# Remodelling a nanobody against a DUF6265 domain-containing protein

The target was a DUF6265 domain-containing protein from an Ignavibacteria bacterium.

Target sequence: MAEIIIILAKLLGVWEGIQGSGIYHEEWRRLSNNLLEGRAYMVKKGEIINPENLKIVIEDDEVYYVADVSHNEAPVRFRMTSFSETILVFENPSHDFPQKITYDLAEEGWLKAVIEAEREGKIRKVEFRLKKTD

Starting nanobody, numbered sequentially rather than by an antibody scheme: EVQLQASGGGLVQPGGSLRLSCAASGIRLIFYDVSWYRQAPGKQREVVATIGDDGGTNYQDSVEGRFTISRDMAKNTVYLQMNSLKPEDTAVYFCNAETFGMIMRSYWGQGTQVTVSS

A model of the two together, with the target as the first chain:
């Protein structure tokens, strides 16, 4: 678990990038060794939309990505299924979209994220290319 | 509560035209990718046209040149103008609105029946 804490430190900070017609924003801060707190949103036409409250939590030797996108729905949890020095993979095969989140931090100053799921027998992927801005 | 309401279906002769409407409440469609899907009896649902939040459009090959997707941001409504209709276009038509974050938000309207028959 100590090595995961070190790898998660690469995620800390403020990340932004163009996504479709807007700018996607994601930020992470460490609240404890076992808890990162994040926030995400899109800016389109000068307005903030799609706010998400995020967490990465270490519980019982497992790591979870937790996304809370609506007060009317329970948060969605994705279990970390693999990691390397620069790549984090979180999965929830029971979720509609995504079922898999991949963060790639190999390039200094960049966070490349891919979300994906199988839909109607085919894999759908959405990619985010985010630059560190702090 | 998010709601999408598809309307404008009906019975039309081959070569005729219909305009479908997808009106939204609870979300502003200008921020969403909006698609029209159709499902014929016994077939899988398929996408026929998409208008992105940037205004870009994409069409299934079988409808390109005949169908036009558009939006009216003041009415929070997306349209599908269907011209030169063929019996093969007979289906229930559904609208869908999607936007991206780490969790995709996706909403579906109830279907509206389009029947093309002589």
């Amino acid at each position: 678990m100590a090595e995961i804490i070190i790898i998660l430190a690469k995620l800390l900070g403020v990340w932004e990038g163009i996504q479709g017609s807007g700018i996607y924003h994601e930020e992470w801060r460490r609240l404890s060794n076992n808890l990162l707190e994040g926030r995400a949103y899109m800016v389109k036409k000068g307005e903030i939309i799609n706010p998400e409250n995020l967490k990465i939590v270490i519980e019982d030797d497992e790591v979870y990505y937790v996304a809370d996108v609506s007060h009317n729905e329970a948060p969605v949890r994705f279990r970390m299924t693999s990691f390397s020095e620069t790549i984090l993979v979180f999965e929830n095969p029971s979720h509609d979209f995504p079922q898999k989140i991949t963060y790639d931090l190999a390039e200094e100053g960049w966070l490349k994220a891919v979300i994906e799921a199988e839909r109607e027998g085919k894999i759908r992927k959405v990619e985010f290319r985010l630059k560190k801005t702090d | 509560e998010v709601q999408l309401q598809a309307s404008g279906g009906g019975l039309v002769q081959p070569g005729g035209s219909l305009r479908l409407s997808c009106a939204a409440s609870g979300i502003r469609l200008i921020f969403y990718d909006v698609s029209w899907y159709r499902q014929a009896p016994g077939k899988q649902r398929e996408v026929v046209a998409t208008i992105g939040d940037d205004g870009g459009t994409n069409y299934q090959d079988s409808v390109e040149g005949r169908f036009t997707i558009s939006r009216d941001m003041a009415k929070n409504t997306v349209y599908l103008q269907m011209n030169s209709l063929k019996p093969e276009d007979t289906a229930v038509y559904f609208c869908n609105a999607e936007t991206f974050g780490m969790i995709m938000r996706s909403y579906w309207g109830q279907g509206t029946q389009v029947t093309v028959s002589s």

All structures were computed, and every outcome came from comparing predicted interfaces rather than from measurement.

## Trial 1: F31Y/T99Y/I103L

In the starting design, the first template, Phe31 of CDR1 lay against target Lys44, Lys45, Glu47 and Ile49. In CDR3, Thr99 hydrogen-bonded to target Asn50, and Ile103 nestled among target Ala67, Val69, Phe78 and His95. Judged against the template, F31Y/T99Y/I103L diminished predicted binding. The variant could not be placed reliably, leaving the cause unclear.

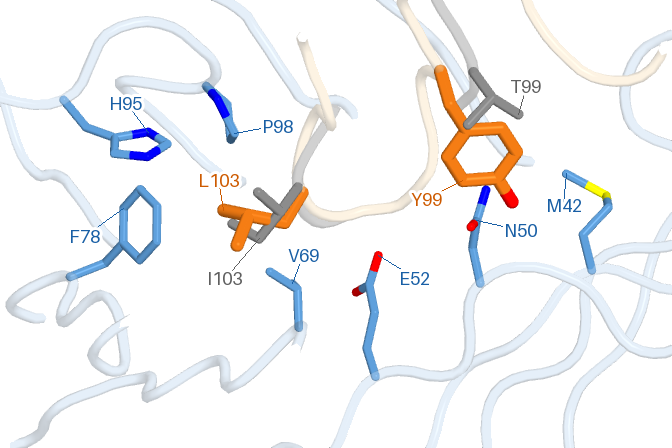
I103L and T99Y near target Asn50, Val69 and Phe78, with old side chains gray, new ones orange and target residues blue. Throughout, dashed lines are the polar contacts of just the one model drawn; the discussion ignores those that don't recur across predictions.

## Trial 2: G101F/M102L

Binder Gly101 grazed target Tyr24, Glu52, Ile115 and Phe128, while Met102 rested on target Tyr24, Tyr103 and Phe128. With G101F/M102L, the nanobody was predicted to bind far worse. No dependable binding geometry emerged; possibly a ring could not fit where glycine had been.

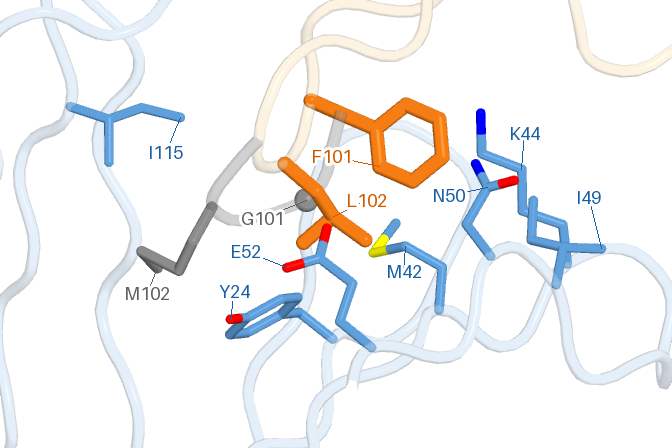
G101F and M102L with target Tyr24, Glu52 and Ile115.

## Trial 3: R28S/D54S/E98D

Binder Arg28 formed a salt bridge with target Glu47, Asp54 in CDR2 brushed target Ser21, and Glu98 paired with target Arg119 and Arg124. Modelled binding was diminished by these replacements. Asp98 kept both salt bridges and Ser54 remained marginal, but Ser28 made no lasting contact, suggesting that the lost charge pair mattered.

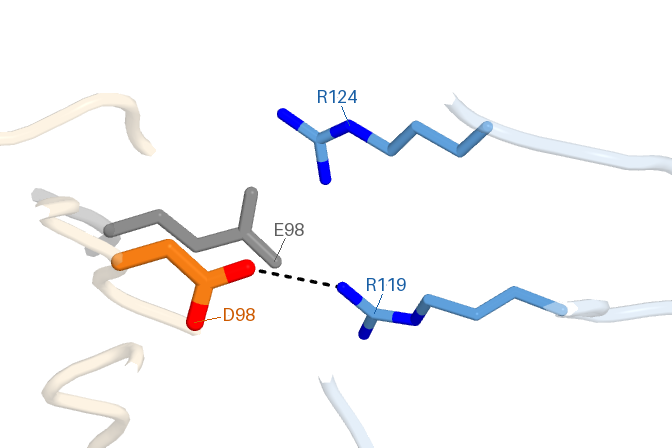
E98D with target Arg119 and Arg124.

## Trial 4: F31L/Y32I/D53G

Binder Phe31 covered the target patch around Lys44, Tyr32 skimmed target Asn50, and Asp53 made a hydrogen bond to target Ser21 and a salt bridge to Lys44. Predicted affinity following F31L/Y32I/D53G turned out much lower. The binding mode was uncertain, although changing two partners of target Lys44 at once may have been costly.

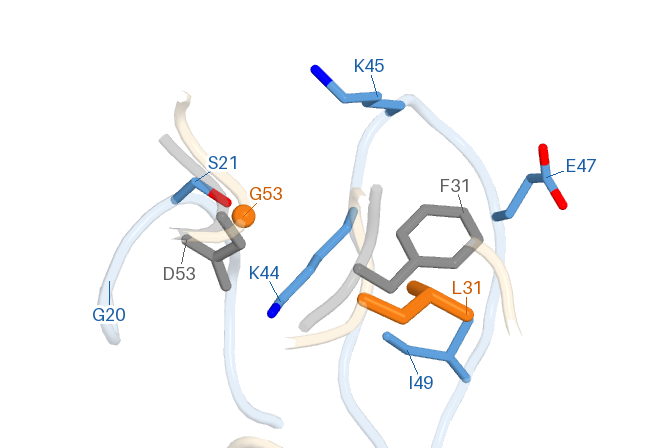
F31L and D53G overlaid on the template's pose, near target Ser21, Lys44 and Ile49.

## Trial 5: F31S/F100Y/R105Q

Along with Phe31, this trial replaced binder Phe100, which leaned on target Arg124 and Val126, and binder Arg105, which engaged target Asn50, Glu52 and the backbone of Pro51 and Val69. The variant's computed affinity roughly matched that of the template, which was retained.

Ser31 kept the backbone hydrogen bond to target Lys44 but packed less, and Gln105 lacked the salt bridge to target Glu52. Tyr100 may have compensated by reaching target Phe97 and hydrogen-bonding to Arg124.

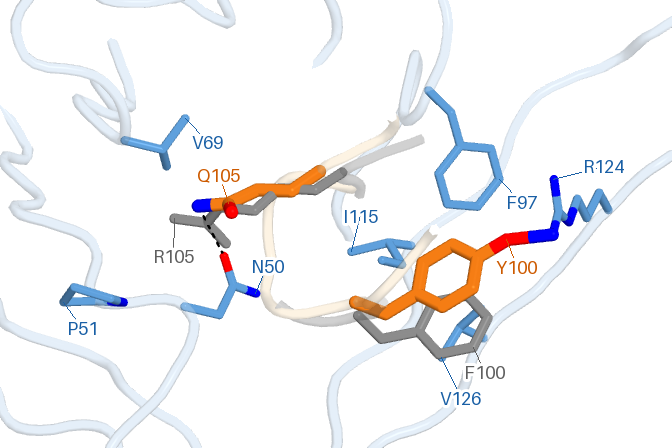
F100Y and R105Q with target Asn50, Phe97 and Arg124.

## Trial 6: R28K/D54G/G101R

Binder Arg28 paired with target Glu47, whereas Asp54 and Gly101 made only glancing contacts. Relative to the template, R28K/D54G/G101R conferred greatly diminished predicted binding. No trustworthy complex resulted. As in trial 2, a large side chain at binder position 101 may have crowded the interface or distorted CDR3.

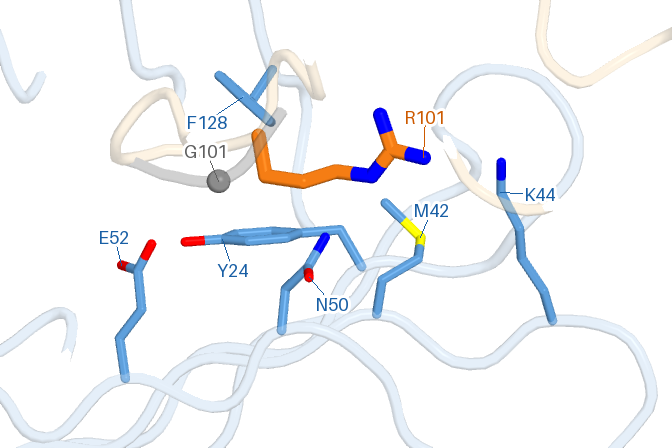
G101R with target Tyr24, Glu52 and Phe128.

## Trial 7: M104L/R105K

Binder Met104 lay against target Phe97 and Arg119, and Arg105 held its polar network around target Glu52. With both replaced, the nanobody was expected to bind about equally well, and the template stayed. Leu104 packed against target Phe97 and shared a backbone hydrogen bond with it. Lys105 contacted target Asn50 and Val69 without the salt bridge, so that bridge appeared dispensable or offset.

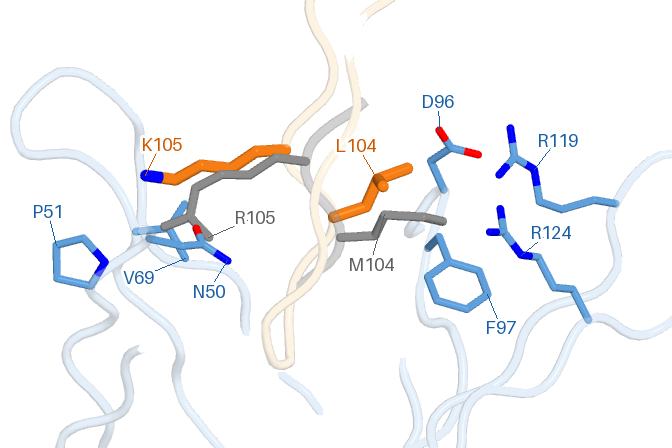
M104L and R105K with target Asn50, Val69 and Phe97.

## Trial 8: F31D/M102R/M104L

Three hydrophobic binder residues were examined here: Phe31 beside target Glu47 and Ile49, Met102 among the target's aromatic rings, and Met104 on target Phe97. Predicted binding was sharply reduced by their replacement. Without a reliable structure, no single change could be blamed, though Asp31 might have been repelled by target Glu47.

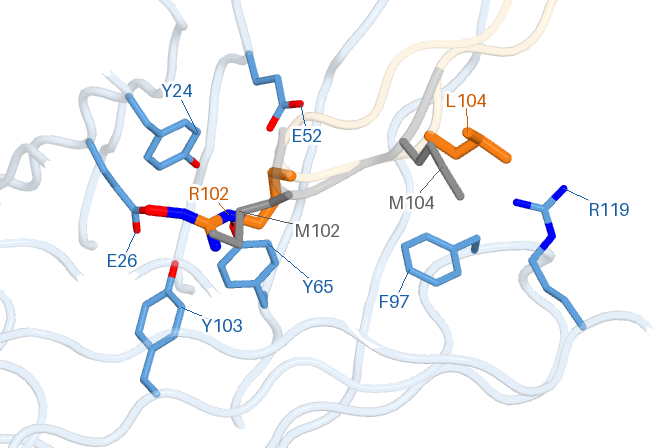
M102R and M104L with target Tyr24, Glu26 and Phe97.

## Trial 9: T99L/M102R/R105K

Binder Thr99 and Arg105 both contacted target Asn50, while Met102 sat against target Tyr24, Tyr103 and Phe128. Computed affinity following T99L/M102R/R105K turned out higher, and this variant became the template.

Arg102 formed a salt bridge with target Glu26 and hydrogen bonds to Tyr24, Tyr65 and Tyr103. Leu99 packed against target Ile49 and Asn50, while Lys105 made only light contact. Arginine plausibly satisfied polar groups that methionine had left unused, although it was not tested alone and had not sufficed in trial 8.

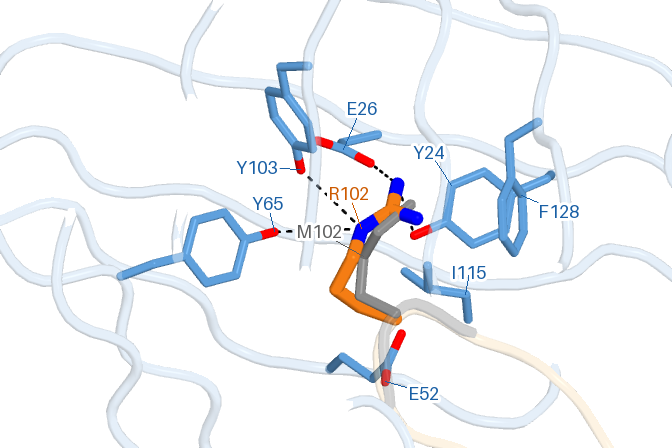
M102R with target Tyr24, Glu26, Tyr65 and Tyr103.

## Trial 10: I30Y/L99Q/K105I

Binder Ile30 touched target Lys45, Leu99 lay on target Ile49 and Asn50, and Lys105 grazed target Asn50 and Val69. The variant's predicted affinity fell far below the template's. Its position on the target was unresolved, so contacts offered no explanation.

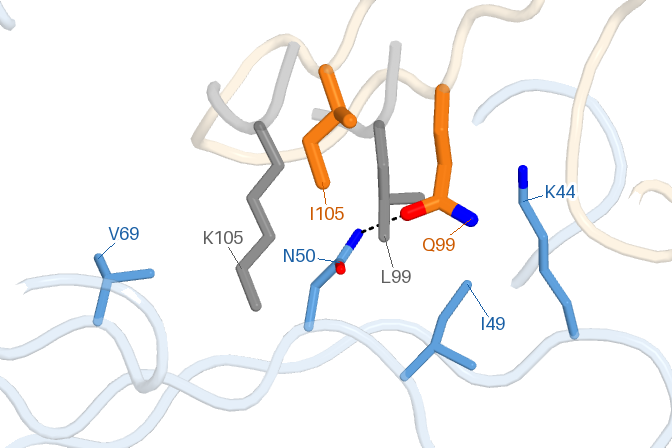
L99Q and K105I with target Ile49, Asn50 and Val69.

## Trial 11: R28K/D54T/M104L

In the template, Arg28 paired with target Glu47, Asp54 brushed target Ser21, and Met104 held target Phe97 through packing and a backbone hydrogen bond. Judged against it, R28K/D54T/M104L improved predicted binding, and all three replacements were carried forward.

Lys28 and Leu104 preserved the existing interactions, while Thr54 settled against target Gly20 and Ser21. Threonine's branched side chain may have fitted this loop more closely, although its contribution was not isolated.

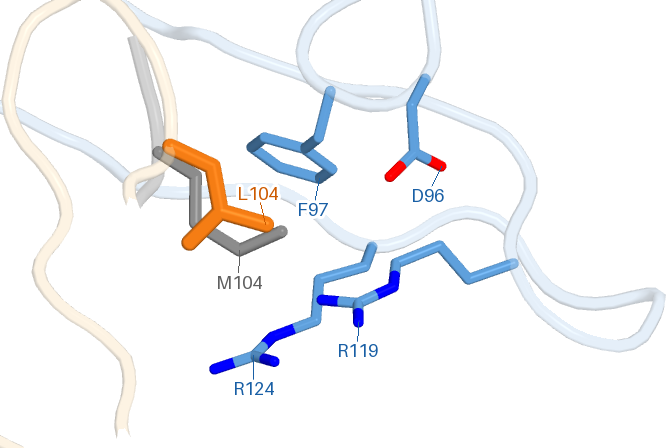
M104L with target Asp96, Phe97 and Arg119.

## Trial 12: F31Y/R102Y

Binder Phe31 still covered the patch around target Lys44, and Arg102 bonded to target Glu26 and the surrounding tyrosines. With F31Y/R102Y, the nanobody was predicted to bind far worse.

Tyr31 gained a hydrogen bond to target Glu47 but left Lys45. Tyr102 hydrogen-bonded to target Glu26, yet lacked the salt bridge and the bonds to the tyrosines. Backbone hydrogen bonds from binder positions 102 and 103 to target Glu52 also vanished. Aromatic packing probably could not replace this polar network.

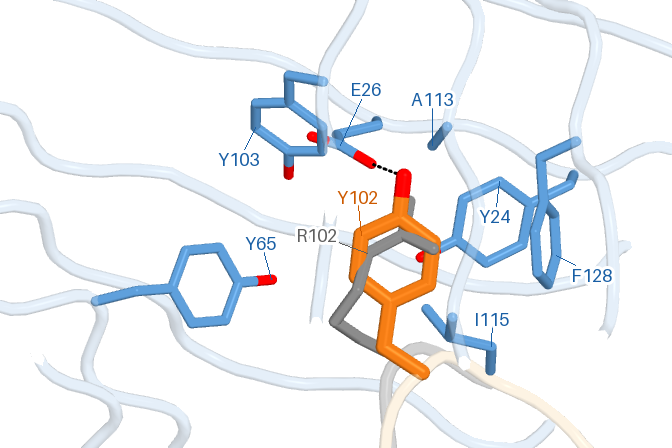
R102Y with target Tyr24, Glu26 and Tyr103.

## Trial 13: F31Y/L104I

Here binder Phe31, against target Lys45 and its neighbours, was replaced together with Leu104, which rested on target Phe97. Modelled binding was greatly diminished.

Ile104 kept its hold on target Phe97 and reached Ile115. Tyr31 again bonded to target Glu47, which lost its salt bridge with binder Lys28. Binder Asp53 and Phe100 also each lost an interaction. The new hydroxyl may have competed for the glutamate, or isoleucine may have shifted CDR3.

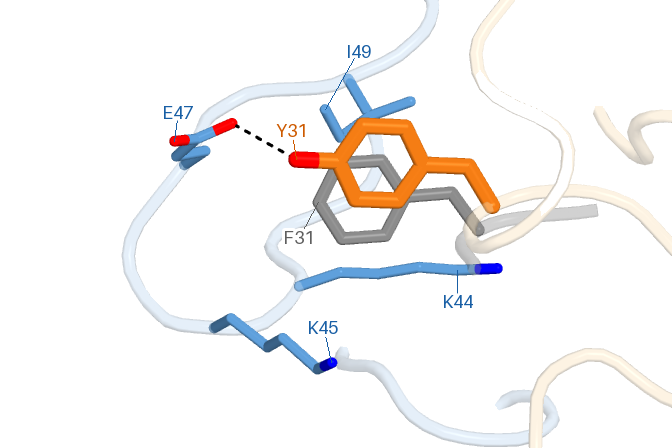
F31Y with target Lys44, Lys45, Glu47 and Ile49.

## Trial 14: D53S/I103L/L104Y

Binder Asp53 linked target Ser21 and Lys44, Ile103 occupied the pocket around target Phe78, and Leu104 met target Phe97. Predicted affinity after these replacements turned out much lower. No convincing arrangement was found; the lost charge and the altered hydrophobic shapes were both plausible causes.

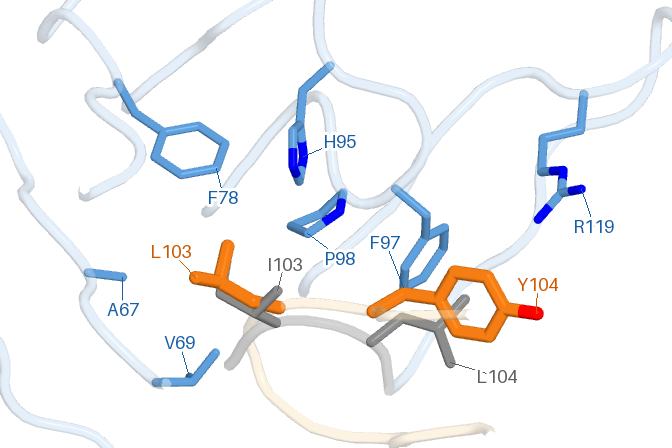
I103L and L104Y with target Val69, Phe78 and Phe97.

## Trial 15: T54Q/R102D/I103F

Binder Thr54 lay on target Gly20 and Ser21, Arg102 paired with target Glu26, and Ile103 filled its largely hydrophobic pocket. The variant's computed affinity decreased steeply relative to the template. Its placement was unreliable, but Asp102 could have been repelled by target Glu26, and Phe103 may have been too bulky.

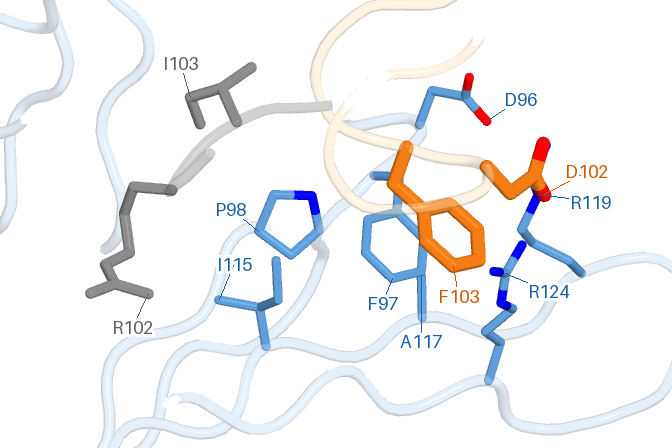
R102D and I103F overlaid on the template's pose, with target Phe97, Ile115 and Arg119.

## Trial 16: I30P/G52L

Binder Ile30 now only skimmed target Lys45, and Gly52 in CDR2 had no persistent target contact. Compared with the template, I30P/G52L conferred improved predicted binding and was kept. Neither new residue engaged the target steadily, although binder Lys28 gained packing against target Glu47. The contacts did little to explain the gain; proline may have stiffened CDR1, or leucine may have supported the loops.

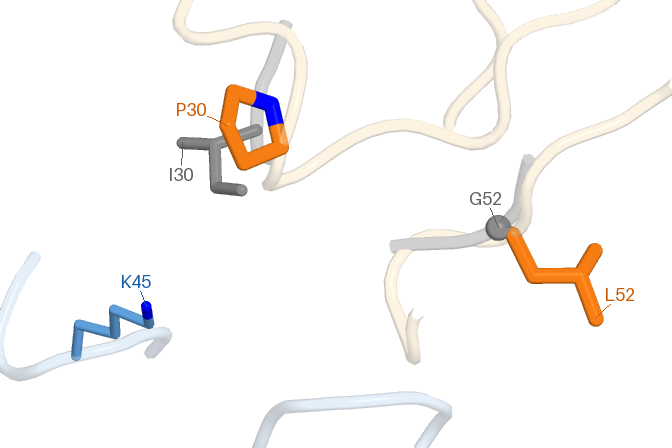
I30P and G52L with target Lys45.

## What the target favored

Trial 16 gave the best design, predicted to bind far better than the start. It carried R28K/I30P/G52L/D54T/T99L/M102R/M104L/R105K.

Final sequence: EVQLQASGGGLVQPGGSLRLSCAASGIKLPFYDVSWYRQAPGKQREVVATILDTGGTNYQDSVEGRFTISRDMAKNTVYLQMNSLKPEDTAVYFCNAELFGRILKSYWGQGTQVTVSS

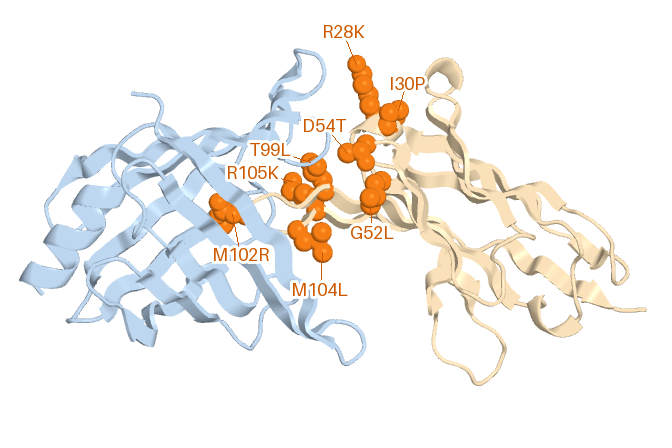
The final complex, with the target pale blue, the binder pale orange and side chains differing from the start as orange spheres.

Because replacements always came in groups, preferences at single positions remained inferences. The predictions favored an interface centred on CDR3, with Arg102 reaching target Glu26 and its neighbouring tyrosines, Ile103 in the pocket around target Phe78, and both making backbone hydrogen bonds to target Glu52. Hydrophobic side chains at binder positions 99, 100 and 104 flanked this core, and acidic Glu98 faced target Arg119.

In the other loops, the predictions favored a positive residue at 28 for target Glu47, Phe31 and Asp53 around target Lys44, and Thr54 against target Gly20 and Ser21. Binder Pro30 and Leu52, taken together, seemed to help indirectly.

The predictions disfavored variants with bulk at binder position 101, tyrosine or aspartate in place of Arg102, leucine or phenylalanine at 103, or no charge at 28 or 53. Tyrosine, leucine and aspartate at 31 likewise appeared only in poorer designs, although serine was tolerated in one combination.